# Reading side-chain swaps in a minibinder for a sulfur carrier protein

The starting design is a helical minibinder of 68 residues. It rests two helices against the strands and C-terminal tail of its target, the molybdopterin synthase sulfur carrier subunit from Neomicrococcus.

Target sequence: MRIRYFASAAAAAGTKEEFLDLATIEESSLNNSGTETASAHSSVTLGELLDYLSAHRAPETVKETVGSDGQPVLQRIPSLARVLGQSSFLINGKNERSRDRVLKESDMVDILPPFAGG

Starting binder sequence: QNPGRFSEEDLEIALYLYRRLKNGSDPEEVFRFLREIMPPNQADKFIRIYRRYGAGMSDEEFERLLRQ

Structure prediction before any mutation:
Amino acid sequence: MRIRYFASAAAAAGTKEEFLDLATIEESSLNNSGTETASAHSSVTLGELLDYLSAHRAPETVKETVGSDGQPVLQRIPSLARVLGQSSFLINGKNERSRDRVLKESDMVDILPPFAGG
Amino acid sequence: QNPGRFSEEDLEIALYLYRRLKNGSDPEEVFRFLREIMPPNQADKFIRIYRRYGAGMSDEEFERLLRQ
């Protein structure tokens, strides 16, 4: 499954895209819920993907950049969890609002953070 | 403040949505989505430019019009 991060979501994720197998998400769920319920979880939802990314990607960081005058500037990069909580999502280019949307390995998920507005 | 202004991050998303229109996405579906994710002045500017010039522009020309 392909995930694309736009704008501040890419900064928070540390990449513009990644490939994540649904089995990885299912395996993480098994580790949290115990062994007996884990034998054949065959469906992963958008909500489970978002929860996985929120838990398994970098927290808030600070990035040093160089300002226009050559002086160092510290910039806070919000956690991916925070960005995801404010984002809109496209699945195969269509807006998806339901956390219950079942994902397929062929799906492409676009993560669009809120617009800065100027 | 400039309520119709697109930041560099905003332009990245706007250009992606313009490319979807160029590739045959339904304009009314895209416009509805724009109104959900953008401030009204930004969404209206995008839609006005698209309705005037259509899908025939380069990405660079569309970006230039958004920046004005």

On binder helix 1, D10 hydrogen-bonds to the backbone of target A116 and G117, and E12 to that of target A7. Binder I13 lies among target F6, A7, L112, P113 and F115, with binder Y16 nearby on the strands. From helix 2, binder F33 covers target L90 and L112, while binder E36 pairs with target N95 and R97. Binder F6, I37 and M38 gather around target F115.

All structures here are modelled, so read every effect on binding as a prediction, not a measurement. Each variant is built on the best design so far, called the reference.

## D10E

Q: Could you say whether D10E is predicted to be a favourable change for binding?

A: No, it is strongly unfavourable. Binder D10 lies against target F115 and A116 while hydrogen-bonding to the tail's backbone, and with glutamate the binder cannot be placed reliably. The charge is unchanged, which suggests that aspartate's shorter reach matters.

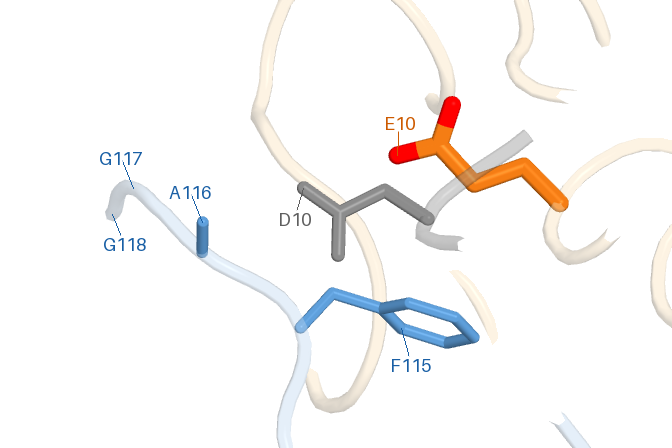
Binder D10E is shown with the old side chain in gray, the new one in orange, and target F115, A116, G117 and G118 in blue. In every panel, a dashed line is a polar contact in that particular model; the description keeps to bonds found in a majority of the models.

## E9Y and F33L

Q: Is the variant with E9Y and F33L a stronger predicted binder than the reference?

A: No, weaker. In the reference, binder E9 touches target A7, and binder F33 spreads over target S88, L90, N95 and L112. The variant's placement is too uncertain to reveal new contacts, and either swap could be responsible.

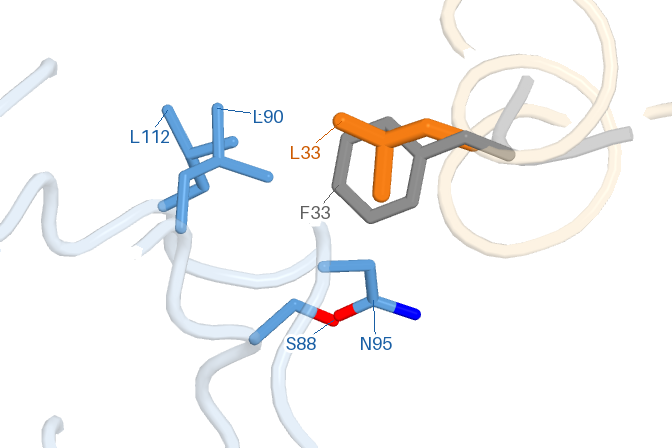
Binder F33L is shown with target S88, L90, N95 and L112.

## Y16H

Q: Is predicted binding better, worse or the same with Y16H?

A: About the same, so the starting design remains the reference. Binder Y16 hydrogen-bonds to target R4 and D110 and leans on target F6 and L90. Histidine keeps only the D110 bond and the F6 contact, and binder I13 loses touch with target F6. The bond to R4 appears dispensable.

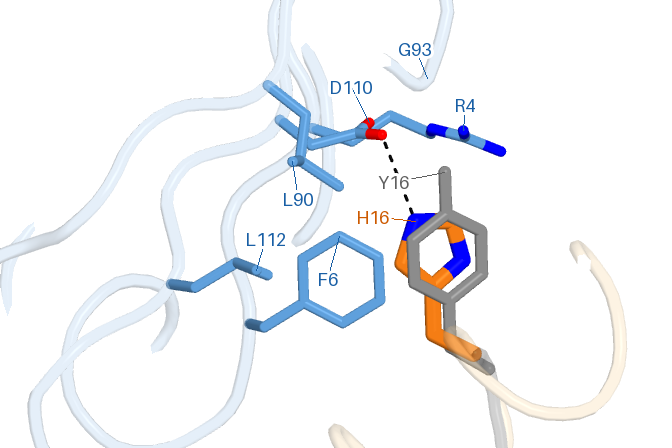
Binder Y16H appears among target R4, F6, L90 and D110.

## E9D and Y16F

Q: Are E9D and Y16F together expected to enhance or reduce affinity?

A: They are expected to enhance it, and this variant becomes the reference. Binder D9 touches target A7 as glutamate does. Lacking tyrosine's hydroxyl, binder F16 gives up the bonds to target R4 and D110 and sits on target F6, L90 and L112. A nonpolar ring plausibly suits this hydrophobic patch, although the gain belongs to the pair of swaps.

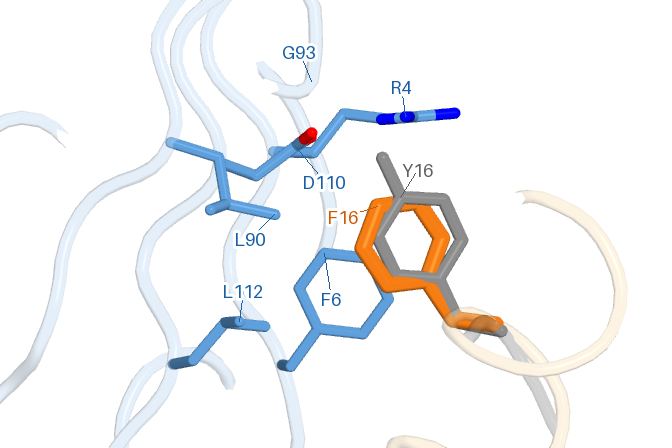
Binder Y16F is shown with target R4, F6, L90, D110 and L112.

## L17F and Q42R

Q: Is modelled binding enhanced by L17F with Q42R?

A: No, diminished. Binder L17 on helix 1 has no lasting contact, whereas phenylalanine reaches target L90 and L112. On helix 3, binder Q42 only brushes the tail, whereas arginine hydrogen-bonds to the backbone of target A116.

Meanwhile, binder D10 loses its own bond to A116, binder I13 leaves target P113, and binder F16 leaves target L112. The new contacts may be displacing more useful ones.

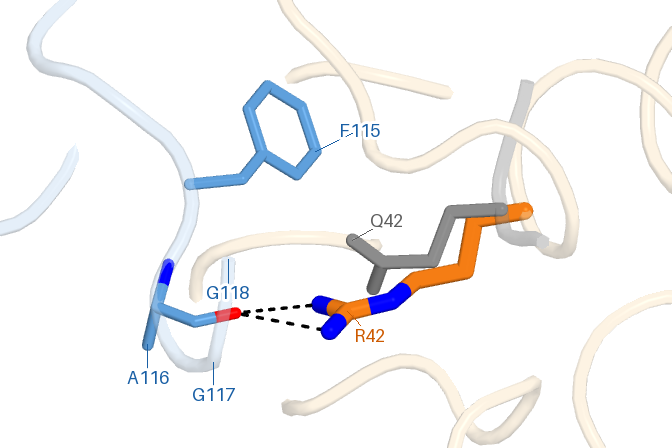
Binder Q42R appears beside target F115, A116, G117 and G118.

## Q1P

Q: Would Q1P be a favourable change for predicted binding?

A: It is about neutral and is not kept. Neither glutamine nor proline at the binder's N-terminus stays in contact with the target. A backbone hydrogen bond appears between binder R5 and target G118, without evident benefit.

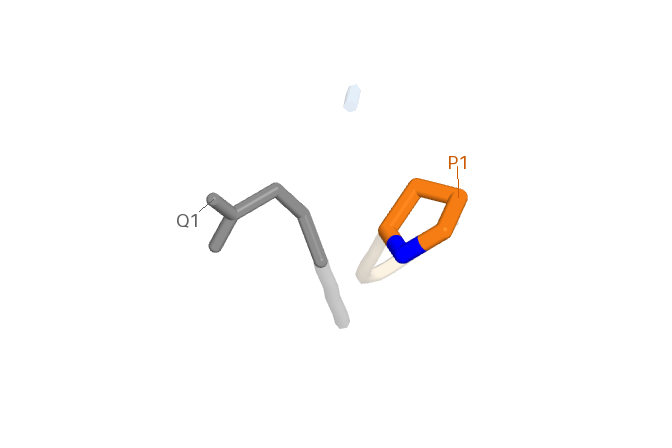
Binder Q1P is shown with the old binder laid onto the new pose and no target residue near enough to draw.

## E12R and F33H

Q: Is the variant with E12R and F33H predicted to bind more strongly than the reference?

A: No, far more weakly. Binder E12 normally hydrogen-bonds to the backbone of target A7, and binder F33 covers target L90 and L112. The variant finds no dependable position. Reversing the first residue's charge or making the second more polar could each disrupt the fit, and this pair cannot separate the two.

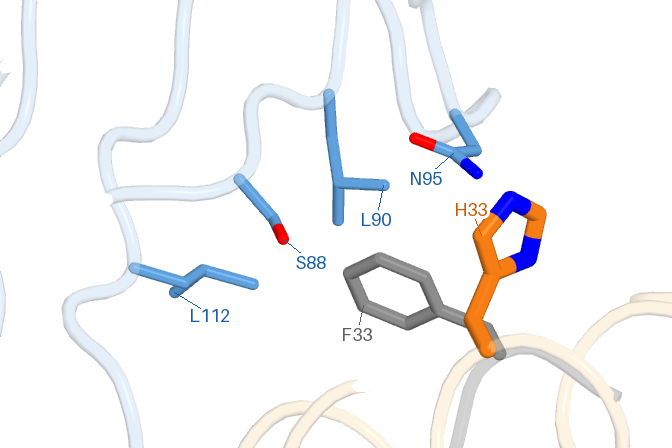
Binder F33H is shown near target S88, L90, N95 and L112, with the variant laid onto the earlier design's pose.

## R5Y and F31L

Q: Do R5Y and F31L leave computed binding better, worse or the same?

A: Better, and both swaps enter the reference. In the binder's opening loop, R5 only grazes target G118, while tyrosine rests against it. Binder position 31 on helix 2 makes no consistent contact before or after, but binder P39 now meets target F115. A flat ring may lie well against glycine's exposed backbone, though F31L could also help by adjusting the binder's own packing.

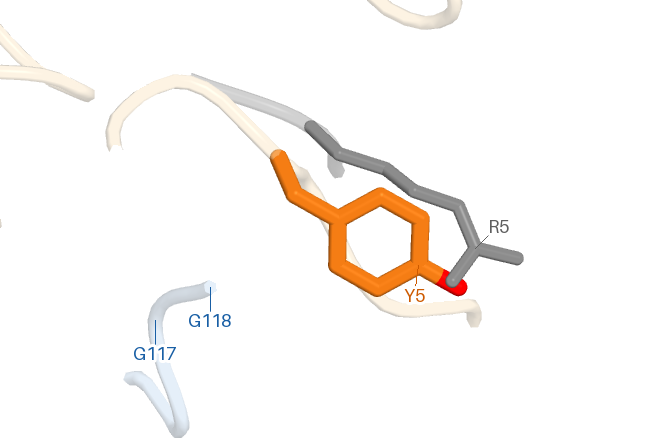
Binder R5Y appears with target G117 and G118.

## F33T and M38I

Q: Is F33T with M38I expected to raise or lower affinity?

A: It is expected to do neither to any real degree, so the reference stands. Of the target residues under binder F33, threonine retains only L90. Binder I38 touches target F115 as methionine does.

Around them, binder I13 trades target A7 for L112, binder I37 trades target F115 for S88, and binder E36 loses its salt bridge to target R97. This repacking may compensate for the missing ring, which is evidently not essential in this combination.

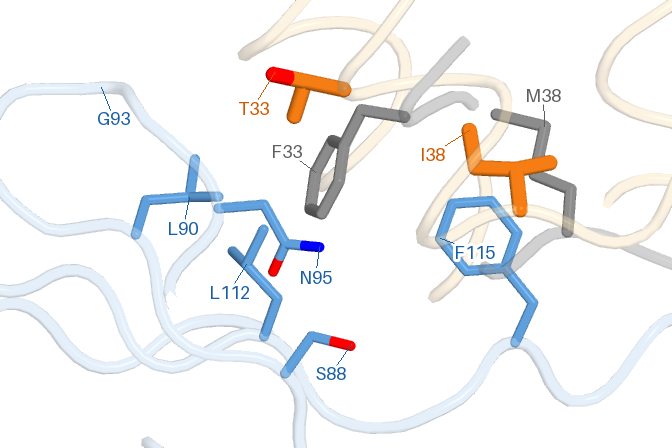
Binder F33T and M38I are shown with target S88, L90, N95, L112 and F115.

## F16W

Q: Does F16W enhance predicted binding?

A: No, it diminishes it. Tryptophan keeps phenylalanine's contacts with target F6, L90 and L112 and adds target D110. Binder I13 gains contact with target F6 as binder E12 loses it. The larger ring may unsettle its neighbours, so touching more of the target need not mean fitting it better.

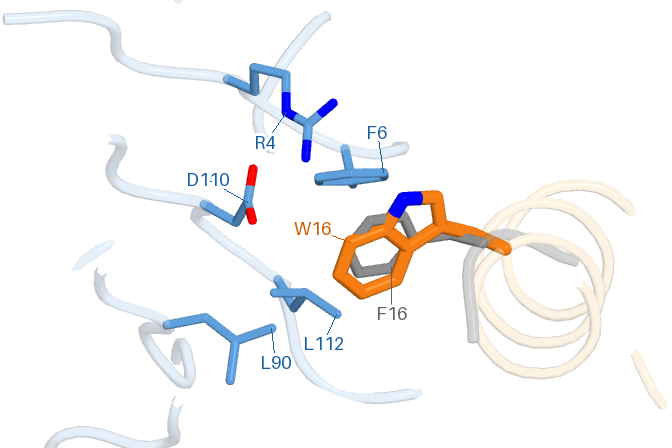
Binder F16W appears among target R4, F6, L90, D110 and L112.

## F16V

Q: Is F16V a favourable change for modelled binding?

A: No, unfavourable. Valine touches target F6 but loses L90 and L112. Binder I13 picks up target L112, while binder E36 loses its hydrogen bond to target N95. Hydrophobicity alone seems insufficient here, since a short, branched side chain cannot span the patch as phenylalanine does.

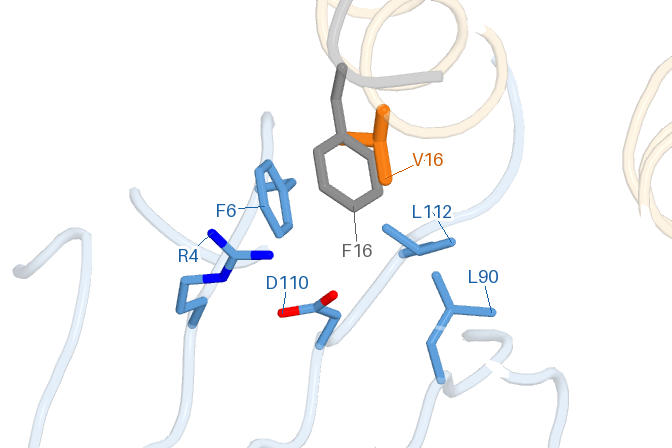
Binder F16V is shown with target F6, L90 and L112.

## A14M and R20N

Q: Do A14M and R20N make a stronger predicted binder than the reference?

A: No, a weaker one. On binder helix 1, methionine turns A14's faint touch on target F115 into a full contact. Binder R20 lies against target G93 and bonds to its backbone, whereas asparagine only skims target L90 and G93.

Binder I13, F16 and E29 gain contacts with target L112, D110 and K94, respectively, and binder E36 loses its bond to target N95. Crowding near the tail or a poorly partnered polar amide could be costly, but the contacts do not settle the cause.

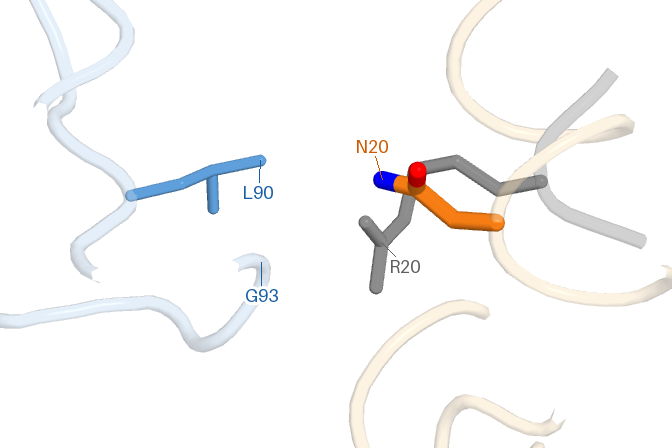
Binder R20N appears beside target L90 and G93.

## D10W and F16G

Q: With D10W and F16G, is predicted binding better, worse or the same?

A: Far worse. Tryptophan removes the binder carboxylate that meets the backbone of target A116, and glycine removes the ring covering target F6, L90 and L112. No trustworthy arrangement of the complex emerges. Both losses probably hurt, since other swaps at each position do so alone.

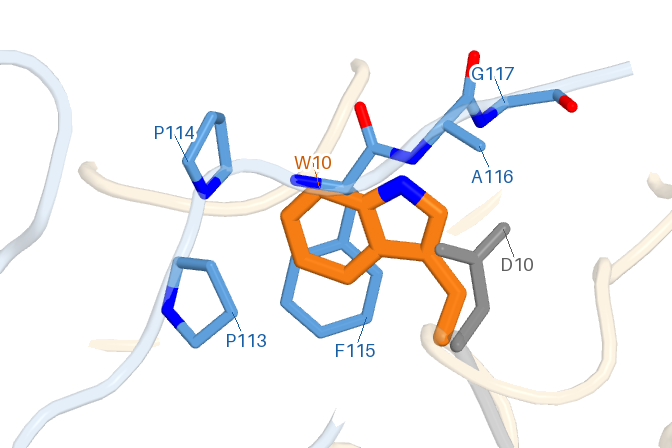
Binder D10W is shown near target P113 through G117, with the variant laid onto the earlier design's pose.

## D9E and E12D

Q: Should we expect D9E with E12D to enhance or reduce affinity?

A: We should expect a reduction. Binder position 9 touches target A7 with either acid. Binder D12 retains the hydrogen bond to the A7 backbone but loses glutamate's packing against target F6 and A7, while binder I13 gains target L112. Glutamate's extra methylene may supply useful nonpolar contact, although this variant also undoes the earlier E9D swap.

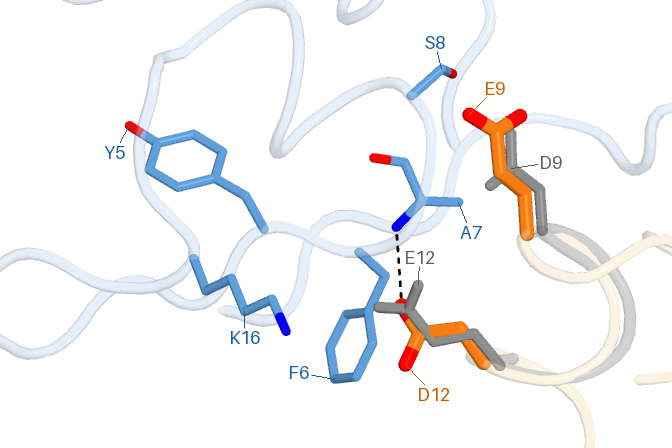
Binder E12D and D9E are shown with target F6, A7 and S8.

## D10G and A14E

Q: Is computed binding enhanced by D10G with A14E?

A: No, it is greatly diminished. Glycine loses binder D10's hydrogen bond to target A116 and hardly reaches target F115. Binder E14 makes fuller contact with F115 than alanine does, but brings a charge next to a nonpolar ring. Either swap could hurt, and an acid one helical turn away apparently cannot stand in for D10.

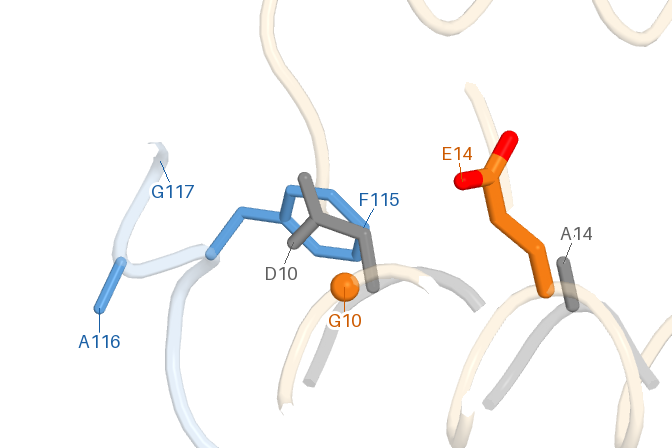
Binder D10G and A14E appear with target F115, A116 and G117.

## S7A and F16M

Q: Could you say whether S7A with F16M is predicted to favour binding?

A: No, the pair is unfavourable. Alanine loses the light touch of binder S7 on target A116. Binder M16 meets target F6, L90 and L112 just as phenylalanine does, so the contacts explain little. A flexible chain may fit less well than a rigid ring, but S7A could contribute too.

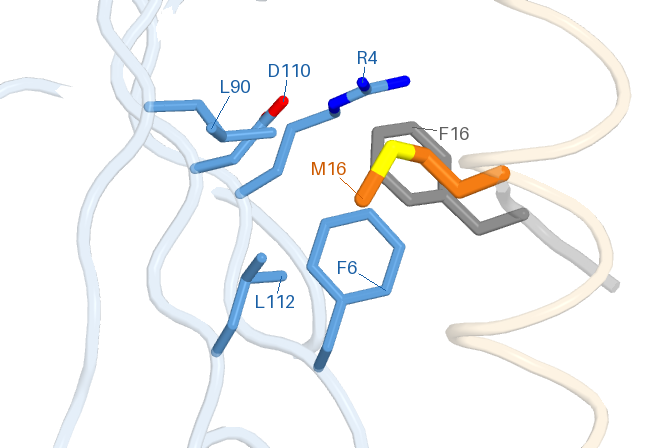
Binder F16M is shown with target F6, L90 and L112.

## S7N

Q: Is the S7N variant a stronger predicted binder than the reference?

A: No, roughly equivalent, so serine stays. Both small polar residues merely brush target A116 from the binder's opening loop, which probably leaves the interface much as it is.

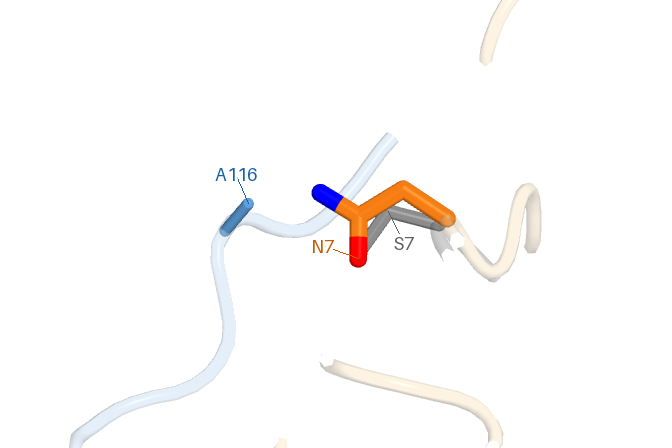
Binder S7N appears beside target A116.

## E12L

Q: Does E12L make modelled binding better, worse or the same?

A: Worse. Binder E12 rests on target F6 and A7 and hydrogen-bonds to the A7 backbone. With leucine, the binder sits differently, and this side chain meets target N92 instead. A leucine side chain cannot form hydrogen bonds, which suggests that glutamate helps to orient the binder.

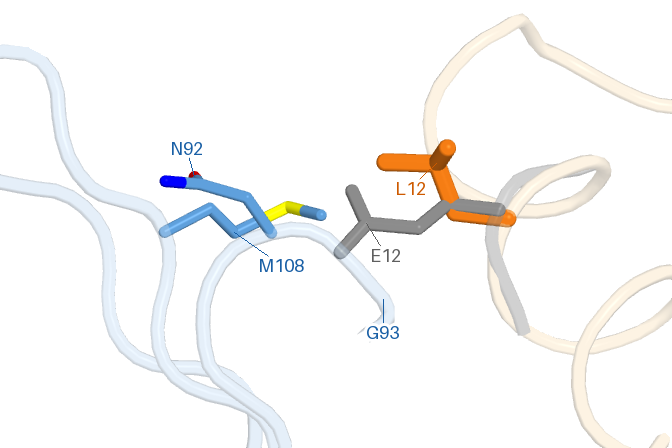
Binder E12L is shown near target N92, G93 and M108, with the old binder laid onto the new pose.

## R20L

Q: Is R20L expected to be affinity-enhancing or affinity-reducing?

A: It is expected to be enhancing, and it joins the reference. Leucine gives up arginine's packing and hydrogen bond at target G93 and only lightly touches target L90 and G93. Binder F16 gains contact with target D110, and binder E36 loses its bond to target N95.

These contacts do not readily explain the gain. A nonpolar residue may be easier to accommodate at the rim of the hydrophobic patch than a long, charged one. That would also fit the result with polar asparagine, although A14M accompanies that swap.

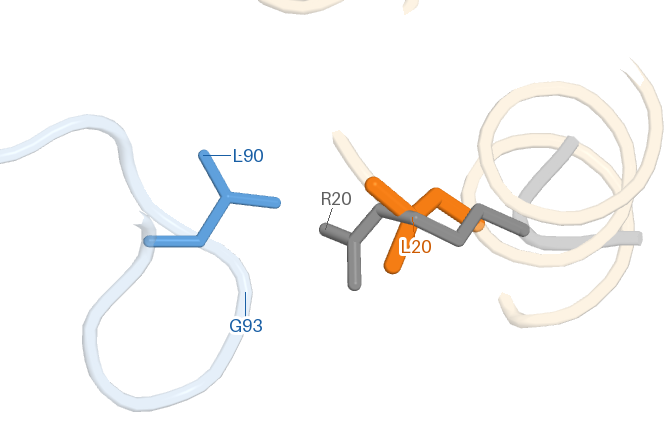
Binder R20L is shown with target L90 and G93.

## The resulting design

The best design carries R5Y, E9D, Y16F, R20L and F31L. It is predicted to bind far better than the starting design, and its interface is modelled with confidence.

Final binder sequence: QNPGYFSEDDLEIALFLYRLLKNGSDPEEVLRFLREIMPPNQADKFIRIYRRYGAGMSDEEFERLLRQ

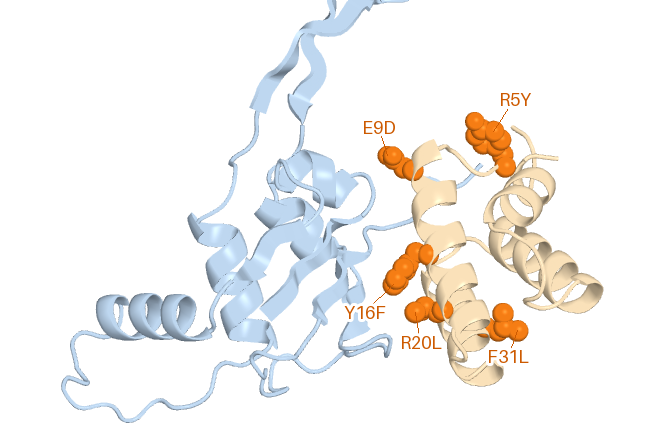
The whole final complex is shown with the target in pale blue, the binder in pale orange, and side chains that differ from the start as orange spheres.

## What this target wants from a binder

The predictions favour two acids that hydrogen-bond to the target's backbone: aspartate at binder position 10 for target A116 and G117, and glutamate at binder position 12 for target A7. Length seems to matter alongside charge, and every variant that alters either residue fares worse.

They also favour phenylalanine at binder position 16, across target F6, L90 and L112, with leucine nearby at binder position 20. Nonpolar binder I13, I37, M38 and P39 surround target F115. Binder F33 covers more of the strands, though threonine is tolerated there alongside M38I. Binder Y5, D9 and L31 are supported only as members of paired swaps.

The predictions argue against a bulkier ring or a short branched chain at binder position 16. Less certainly, because those swaps come in pairs, they argue against enlarging binder positions 14, 17 and 42. They give no reason to chase extra contacts at the expense of the two acids or the fit of the central ring.